Researcher: The target is UDP-glucose 4-epimerase from Actinomycetes, possibly a single domain of it: MIPKIVAALQGQAPELRVNGDGSAVRDYLHVEDMADAVCLALSACRPGQWIPYNVGSGRGASILELLDTVPEVTGHTVPVSYGPAAPEPPELVADSSRVRAELGWASPRSDIATIVADAWNAV

The starting design is a 63-residue minibinder: MKLLKIFTIISSDPETIAAEARRKIREVAKKHGVDGDLPGIVAVQKDKDDPSLKIVTVWIFNN

How does it sit?

Modeller: All structures and binding effects here are computed, not measured. The binder's second strand pairs with the target's backbone at Ile51, Tyr53 and Val55. Its first helix covers a hydrophobic stretch from target Val31 to Leu42 and forms salt bridges with target Glu32 and Asp36.

Researcher: The first trial changes binder Ile17 to Leu, Asp35 to Met and Lys46 to Gln. What happens?

Modeller: The original residues touch target Leu42, Pro3, and Cys45 with Pro47, respectively. The set is predicted to be tolerated, without gain, so it is not kept. Leu17 retains Leu42, Met35 reaches target Val31 and Ala119, and Gln46 meets target Arg46 and Pro47.

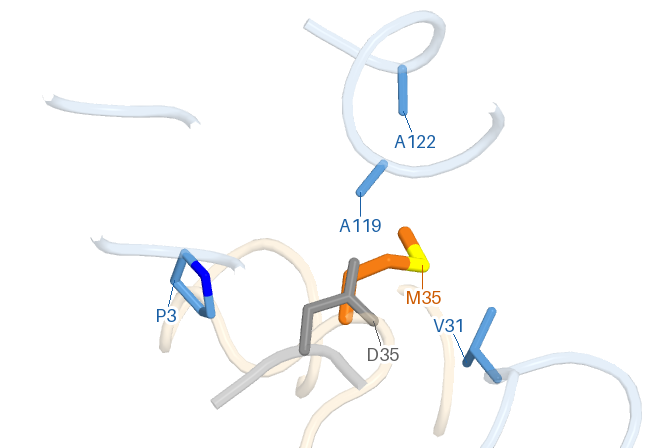
Asp35 to Met near target Pro3, Val31 and Ala119, with the old side chain gray, the new orange and the target blue. The close-ups each come from a single predicted structure, whose polar contacts are dashed; a bond that most other predictions lack is treated as absent in the text.

Researcher: And Asp35 to Asn alone?

Modeller: Asp35 rests against target Pro3. Predicted affinity rises, and this becomes the parent sequence. Asn35 lies on target Val31, where a neutral amide may fit better than a charge.

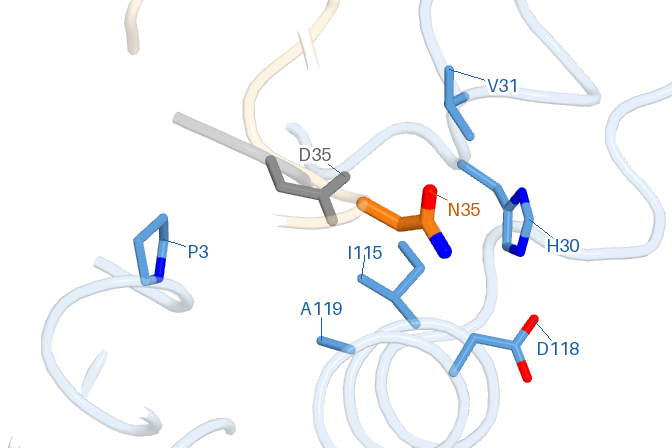
Asp35 to Asn near target Pro3, Val31 and Asp118.

Researcher: What about Leu38 to Ile?

Modeller: Leu38 contacts target Val31. Predicted affinity holds steady, and the parent sequence stays. Isoleucine makes the same contact, apparently serving equally well.

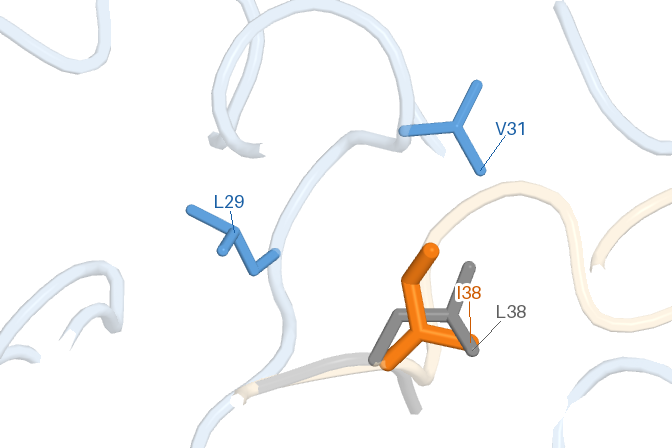
Leu38 to Ile beside target Leu29 and Val31.

Researcher: Ile25 to Ala, Val44 to Trp and Lys54 to Met together?

Modeller: Ile25 covers target Val31, Met34 and Ala35; Val44 sits against target Ala41, Ala44 and Cys45; Lys54 hydrogen-bonds to target Leu42's backbone. Predicted affinity falls sharply, and the binder cannot be placed reliably. Lost helix packing or crowding by tryptophan could contribute.

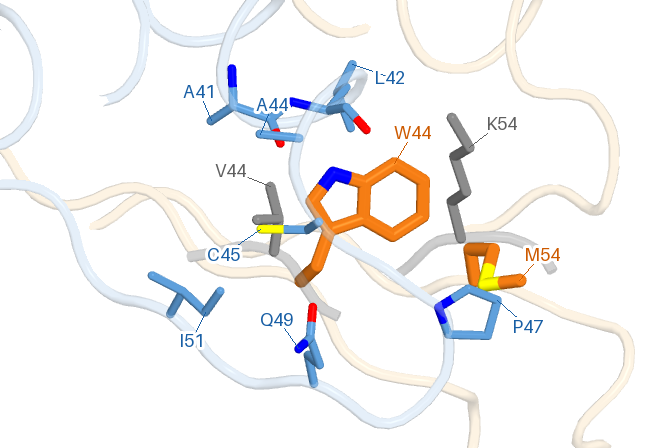
Val44 to Trp and Lys54 to Met near target Ala41, Leu42 and Cys45.

Researcher: How does Pro14 to Ser fare?

Modeller: Pro14, in the helix, only grazes target Leu42. The substitution is predicted to be advantageous and is carried forward. Serine is similarly peripheral, while binder Val56 gains contact with Leu42 and binder Lys54 loses its hydrogen bond there. These shifts offer no clear explanation.

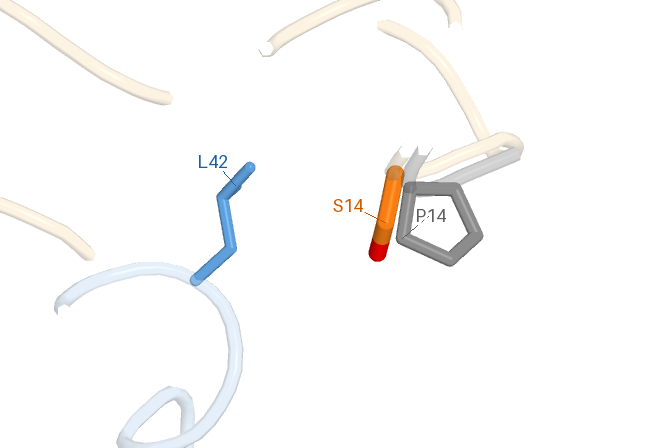
Pro14 to Ser beside target Leu42.

Researcher: And Gln45 to Glu, in the pairing strand?

Modeller: Gln45 lies against target Trp50. Predicted affinity falls. Glutamate keeps that contact, so the packing does not account for the loss.

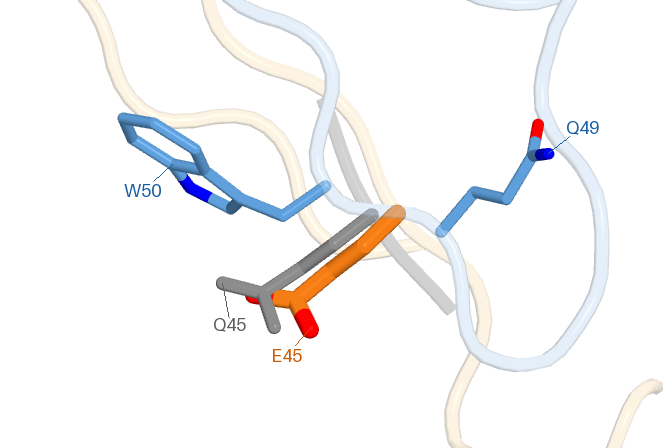
Gln45 to Glu beside target Gln49 and Trp50.

Researcher: What of binder Arg26 to Glu with Gly40 to Phe?

Modeller: Arg26 forms a salt bridge with target Glu32, and Gly40 pairs with target Val55's backbone. The combination is predicted to be severely damaging. Glu26 faces a like charge, Phe40 presses into target Leu29, Met34 and Val55, and several helix contacts disappear. Repulsion and crowding are both plausible.

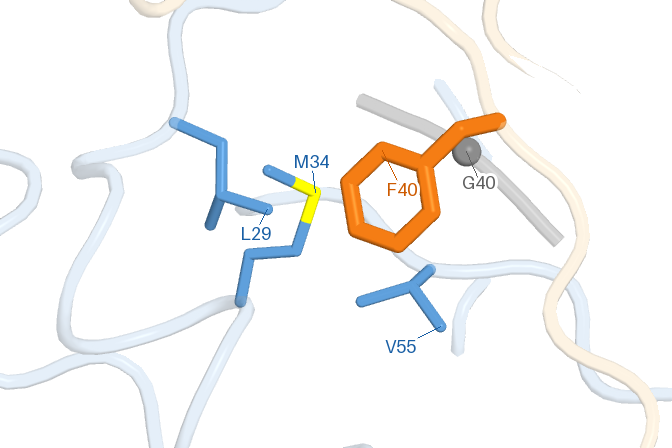
Gly40 to Phe among target Leu29, Met34 and Val55.

Researcher: What does Asn35 to Glu do?

Modeller: Asn35 touches target Val31. Predicted affinity falls, with glutamate merely brushing target Pro3. Since asparagine also outperforms aspartate, this loop position probably disfavors negative charge.

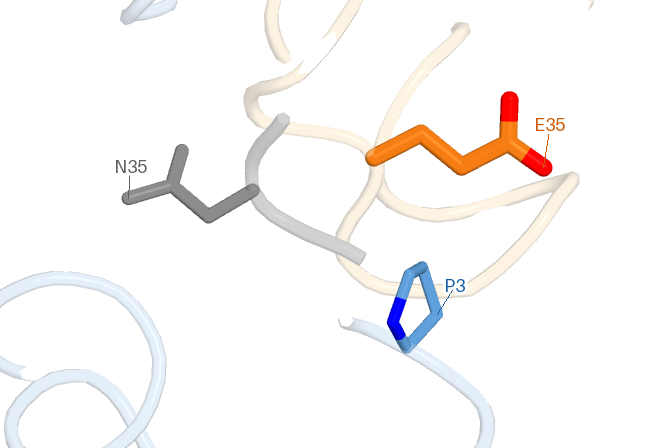
Asn35 to Glu near target Pro3, with the old binder overlaid on the new pose.

Researcher: Gly36 to Ser with Val44 to Asp?

Modeller: Gly36 skims target Leu29 and Ile115, while Val44 contacts target Ala41 and Cys45 and pairs with Ile51. Predicted affinity falls steeply. Neither replacement packs closely, and backbone bonds to target Ile51 and Val55 vanish. A charge at this hydrophobic site may loosen the strand, though serine could contribute.

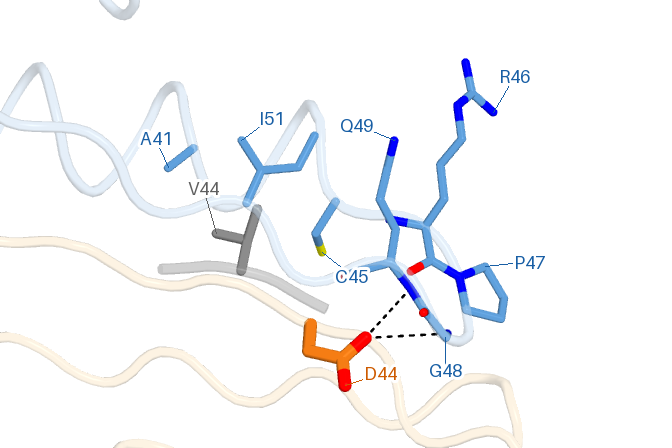
Val44 to Asp near target Ala41, Cys45 and Ile51.

Researcher: And Ile17 to Lys?

Modeller: Ile17 leans on target Leu42. This is predicted to be highly damaging. Lysine makes little contact there, whereas leucine keeps it in the first trial, suggesting a need for a hydrophobic side chain.

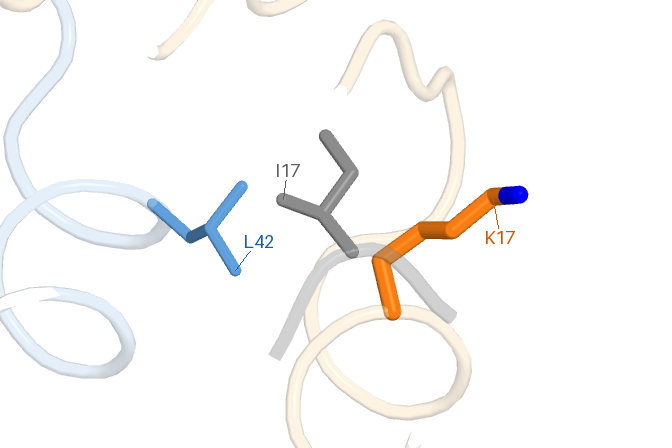
Ile17 to Lys beside target Leu42.

Researcher: Further along the helix, Arg22 to Glu?

Modeller: Arg22 forms salt bridges with target Glu32 and Asp36 and touches Ala35. There is a large fall in predicted affinity. Only the Ala35 contact survives, and the acidic patch probably repels glutamate.

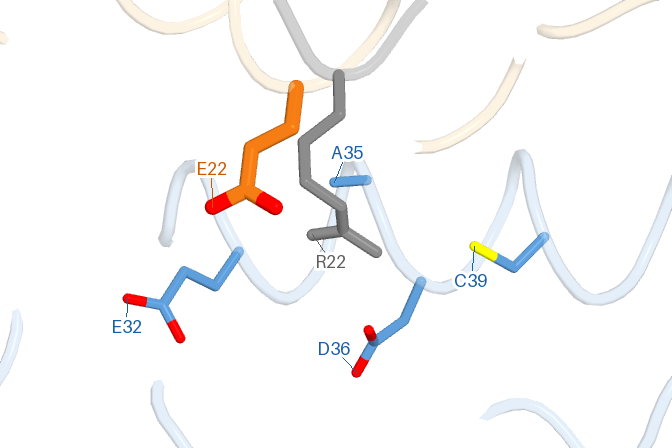
Arg22 to Glu near target Glu32, Ala35 and Asp36.

Researcher: What about Arg22 to Gln with Gly40 to Phe?

Modeller: The parent sequence has those salt bridges and Gly40's backbone bond to target Val55. Predicted affinity falls heavily. Gln22 forms neither bridge, and Phe40 wedges against target Leu29, Met34, Val38 and Val55 as binder Val42 and Ala43 lose contacts. Either substitution could be responsible.

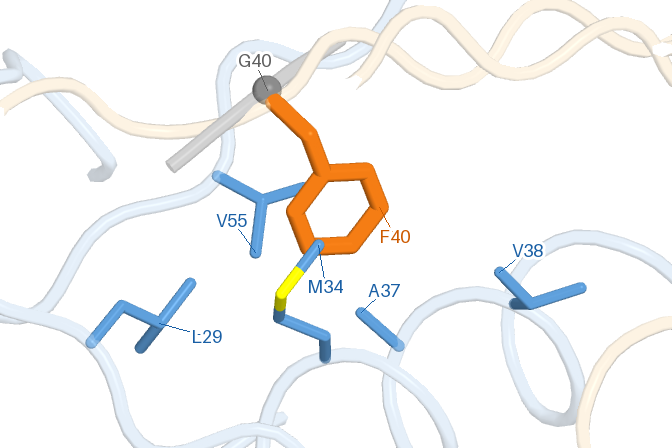
Gly40 to Phe among target Leu29, Met34, Val38 and Val55.

Researcher: And Ala18 to Pro?

Modeller: Ala18 touches target Cys39. Proline is predicted to be damaging. It keeps that contact and adds target Leu42, but lacks a backbone amide hydrogen and probably strains the helix.

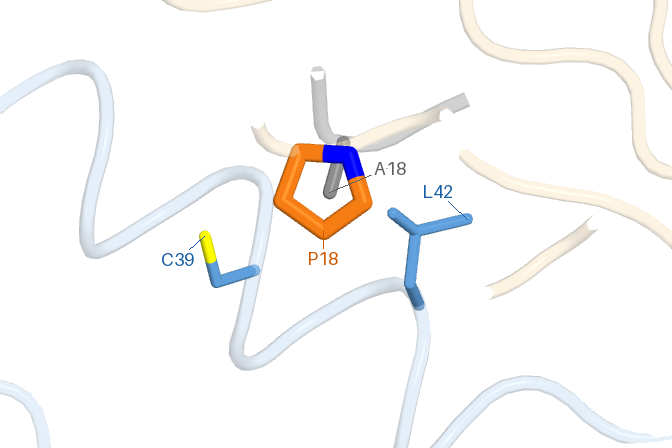
Ala18 to Pro beside target Cys39 and Leu42.

Researcher: How do Arg22 to Lys, Asn35 to Gly and Lys54 to Arg compare?

Modeller: The originals engage the target's acidic pair, Val31 and Cys45, respectively. Predicted affinity falls. Lys22 makes neither salt bridge and Gly35 leaves Val31, although Arg54 adds target Leu42. Positive charge alone may not replace arginine's broad head group, but this trial cannot isolate that.

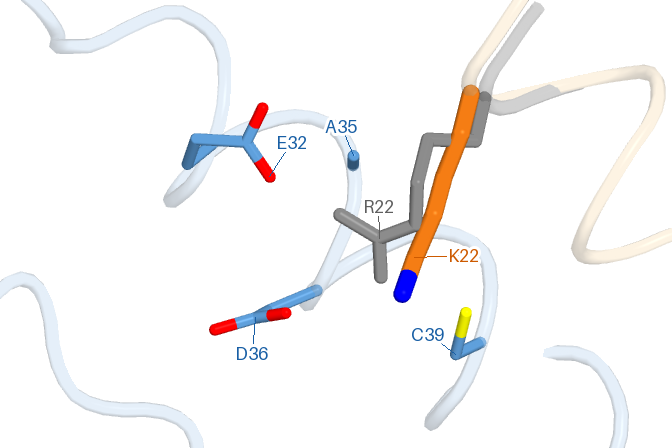
Arg22 to Lys near target Glu32 and Asp36.

Researcher: Asp37 to Glu, Leu38 to Ile and Pro39 to Ile?

Modeller: Asp37 hydrogen-bonds to the backbone of target Met1 and Ile2 and touches Tyr28. Leu38 meets target Val31, and Pro39 makes only glancing contacts. Predicted affinity rises, and all three enter the parent sequence. Glu37 keeps those bonds, Ile38 shifts to target Leu29, and Ile39 settles against target Asp27 and Ala94. Isoleucine may suit the strand better than proline, though the credit belongs to the set.

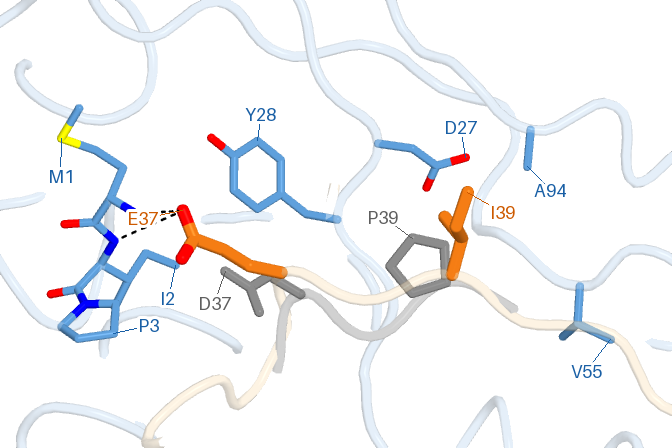
Asp37 to Glu and Pro39 to Ile near target Met1, Ile2, Asp27 and Ala94.

Researcher: What follows from Ala29 to Ser, Gly36 to Leu and Ile38 to Leu?

Modeller: Ala29 grazes target Val31, Gly36 pairs with target Leu29's backbone, and Ile38 rests on Leu29. Together they are predicted to be damaging. Ser29 meets Val31 and Leu36 reaches target Pro3, but the backbone bond and close packing at Leu29 are lost. The loop may need glycine's flexibility.

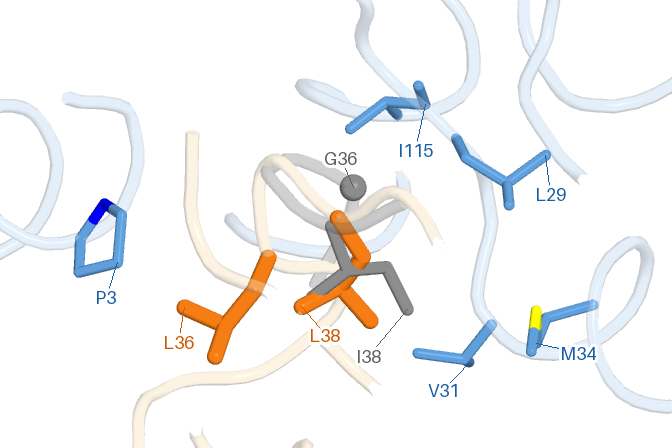
Gly36 to Leu and Ile38 to Leu near target Pro3, Leu29 and Val31.

Researcher: Gly33 to Arg, Ile38 to Asp and Asn63 to Gln?

Modeller: Gly33 skims target Pro3, Ile38 contacts target Leu29, and Asn63 hydrogen-bonds through its backbone to target Arg26. Predicted affinity is about unchanged, so the parent sequence stands. Arg33 and Asp38 make little contact, while Gln63 engages target Arg26 and Asp27, perhaps offsetting the lost packing.

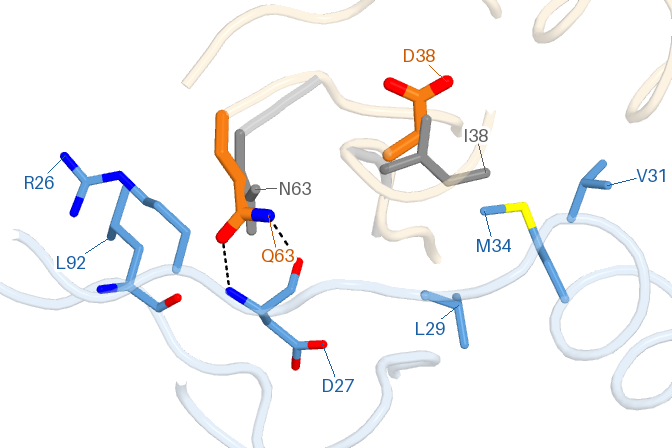
Asn63 to Gln and Ile38 to Asp near target Arg26, Asp27 and Leu29.

Researcher: And Glu37 to Asp with Gln45 to Glu?

Modeller: Glu37 bonds to target Met1 and Ile2 and touches Tyr28; Gln45 lies on target Trp50. The pair is predicted to be advantageous and is kept. Asp37 retains the bonds and meets target Pro3, Glu45 stays on Trp50, and binder Ile38 gains target Val31 and a backbone bond to Leu29. Since Glu45 alone lowers predicted affinity in an earlier parent sequence, the shorter Asp37 may help by reseating the loop, though that is not isolated.

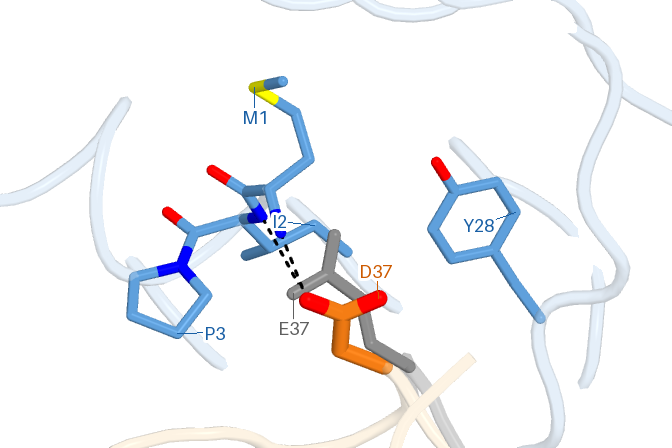
Glu37 to Asp near target Met1, Ile2, Pro3 and Tyr28.

Researcher: What about Ile25 to Tyr?

Modeller: Ile25 covers target Val31, Met34 and Ala35. Predicted affinity falls sharply. Tyrosine loses Ala35, and binder Ile38 loses its bond to target Leu29, suggesting the ring is too bulky.

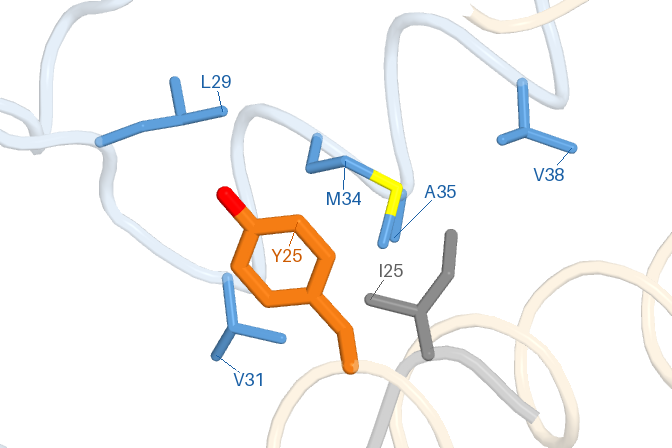
Ile25 to Tyr among target Val31, Met34 and Ala35.

Researcher: Which design is best overall?

Modeller: The one carrying Pro14 to Ser, Asp35 to Asn, Leu38 to Ile, Pro39 to Ile and Gln45 to Glu. Its interface is confidently modelled, and its predicted affinity is far above the start's: MKLLKIFTIISSDSETIAAEARRKIREVAKKHGVNGDIIGIVAVEKDKDDPSLKIVTVWIFNN

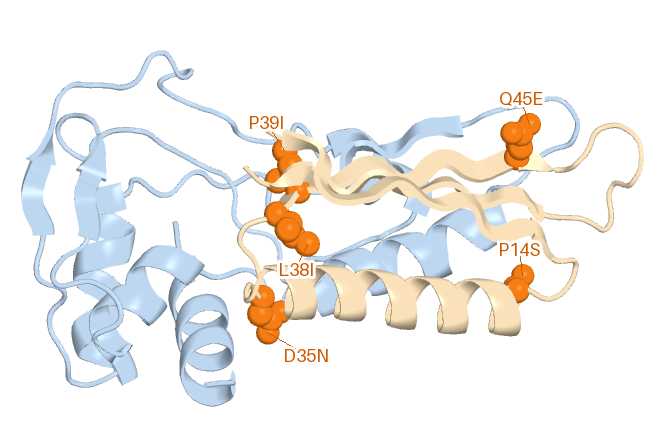
The final complex, with the target pale blue, the binder pale orange and side chains differing from the start as orange spheres.

Researcher: What does this target want from a binder?

Modeller: On the binder's helix, the predictions favor medium-sized hydrophobic residues at 17 and 25, with Arg22 facing target Glu32 and Asp36, probably supported by binder Arg26. Along the strand they favor intact backbone pairing, with Gly40, Val42 and Val44 fitting the hydrophobic surface. Between the two, they favor neutral Asn35, flexible Gly36, Asp37 bonded to the target's backbone, and isoleucines at 38 and 39.

They disfavor lysine at binder position 17, proline at 18, acids at 22 or 35, and tyrosine at 25. An acid at 26, bulk at 36 or 40, and bulk or charge at 44 also look risky, though that evidence comes only from combined substitutions.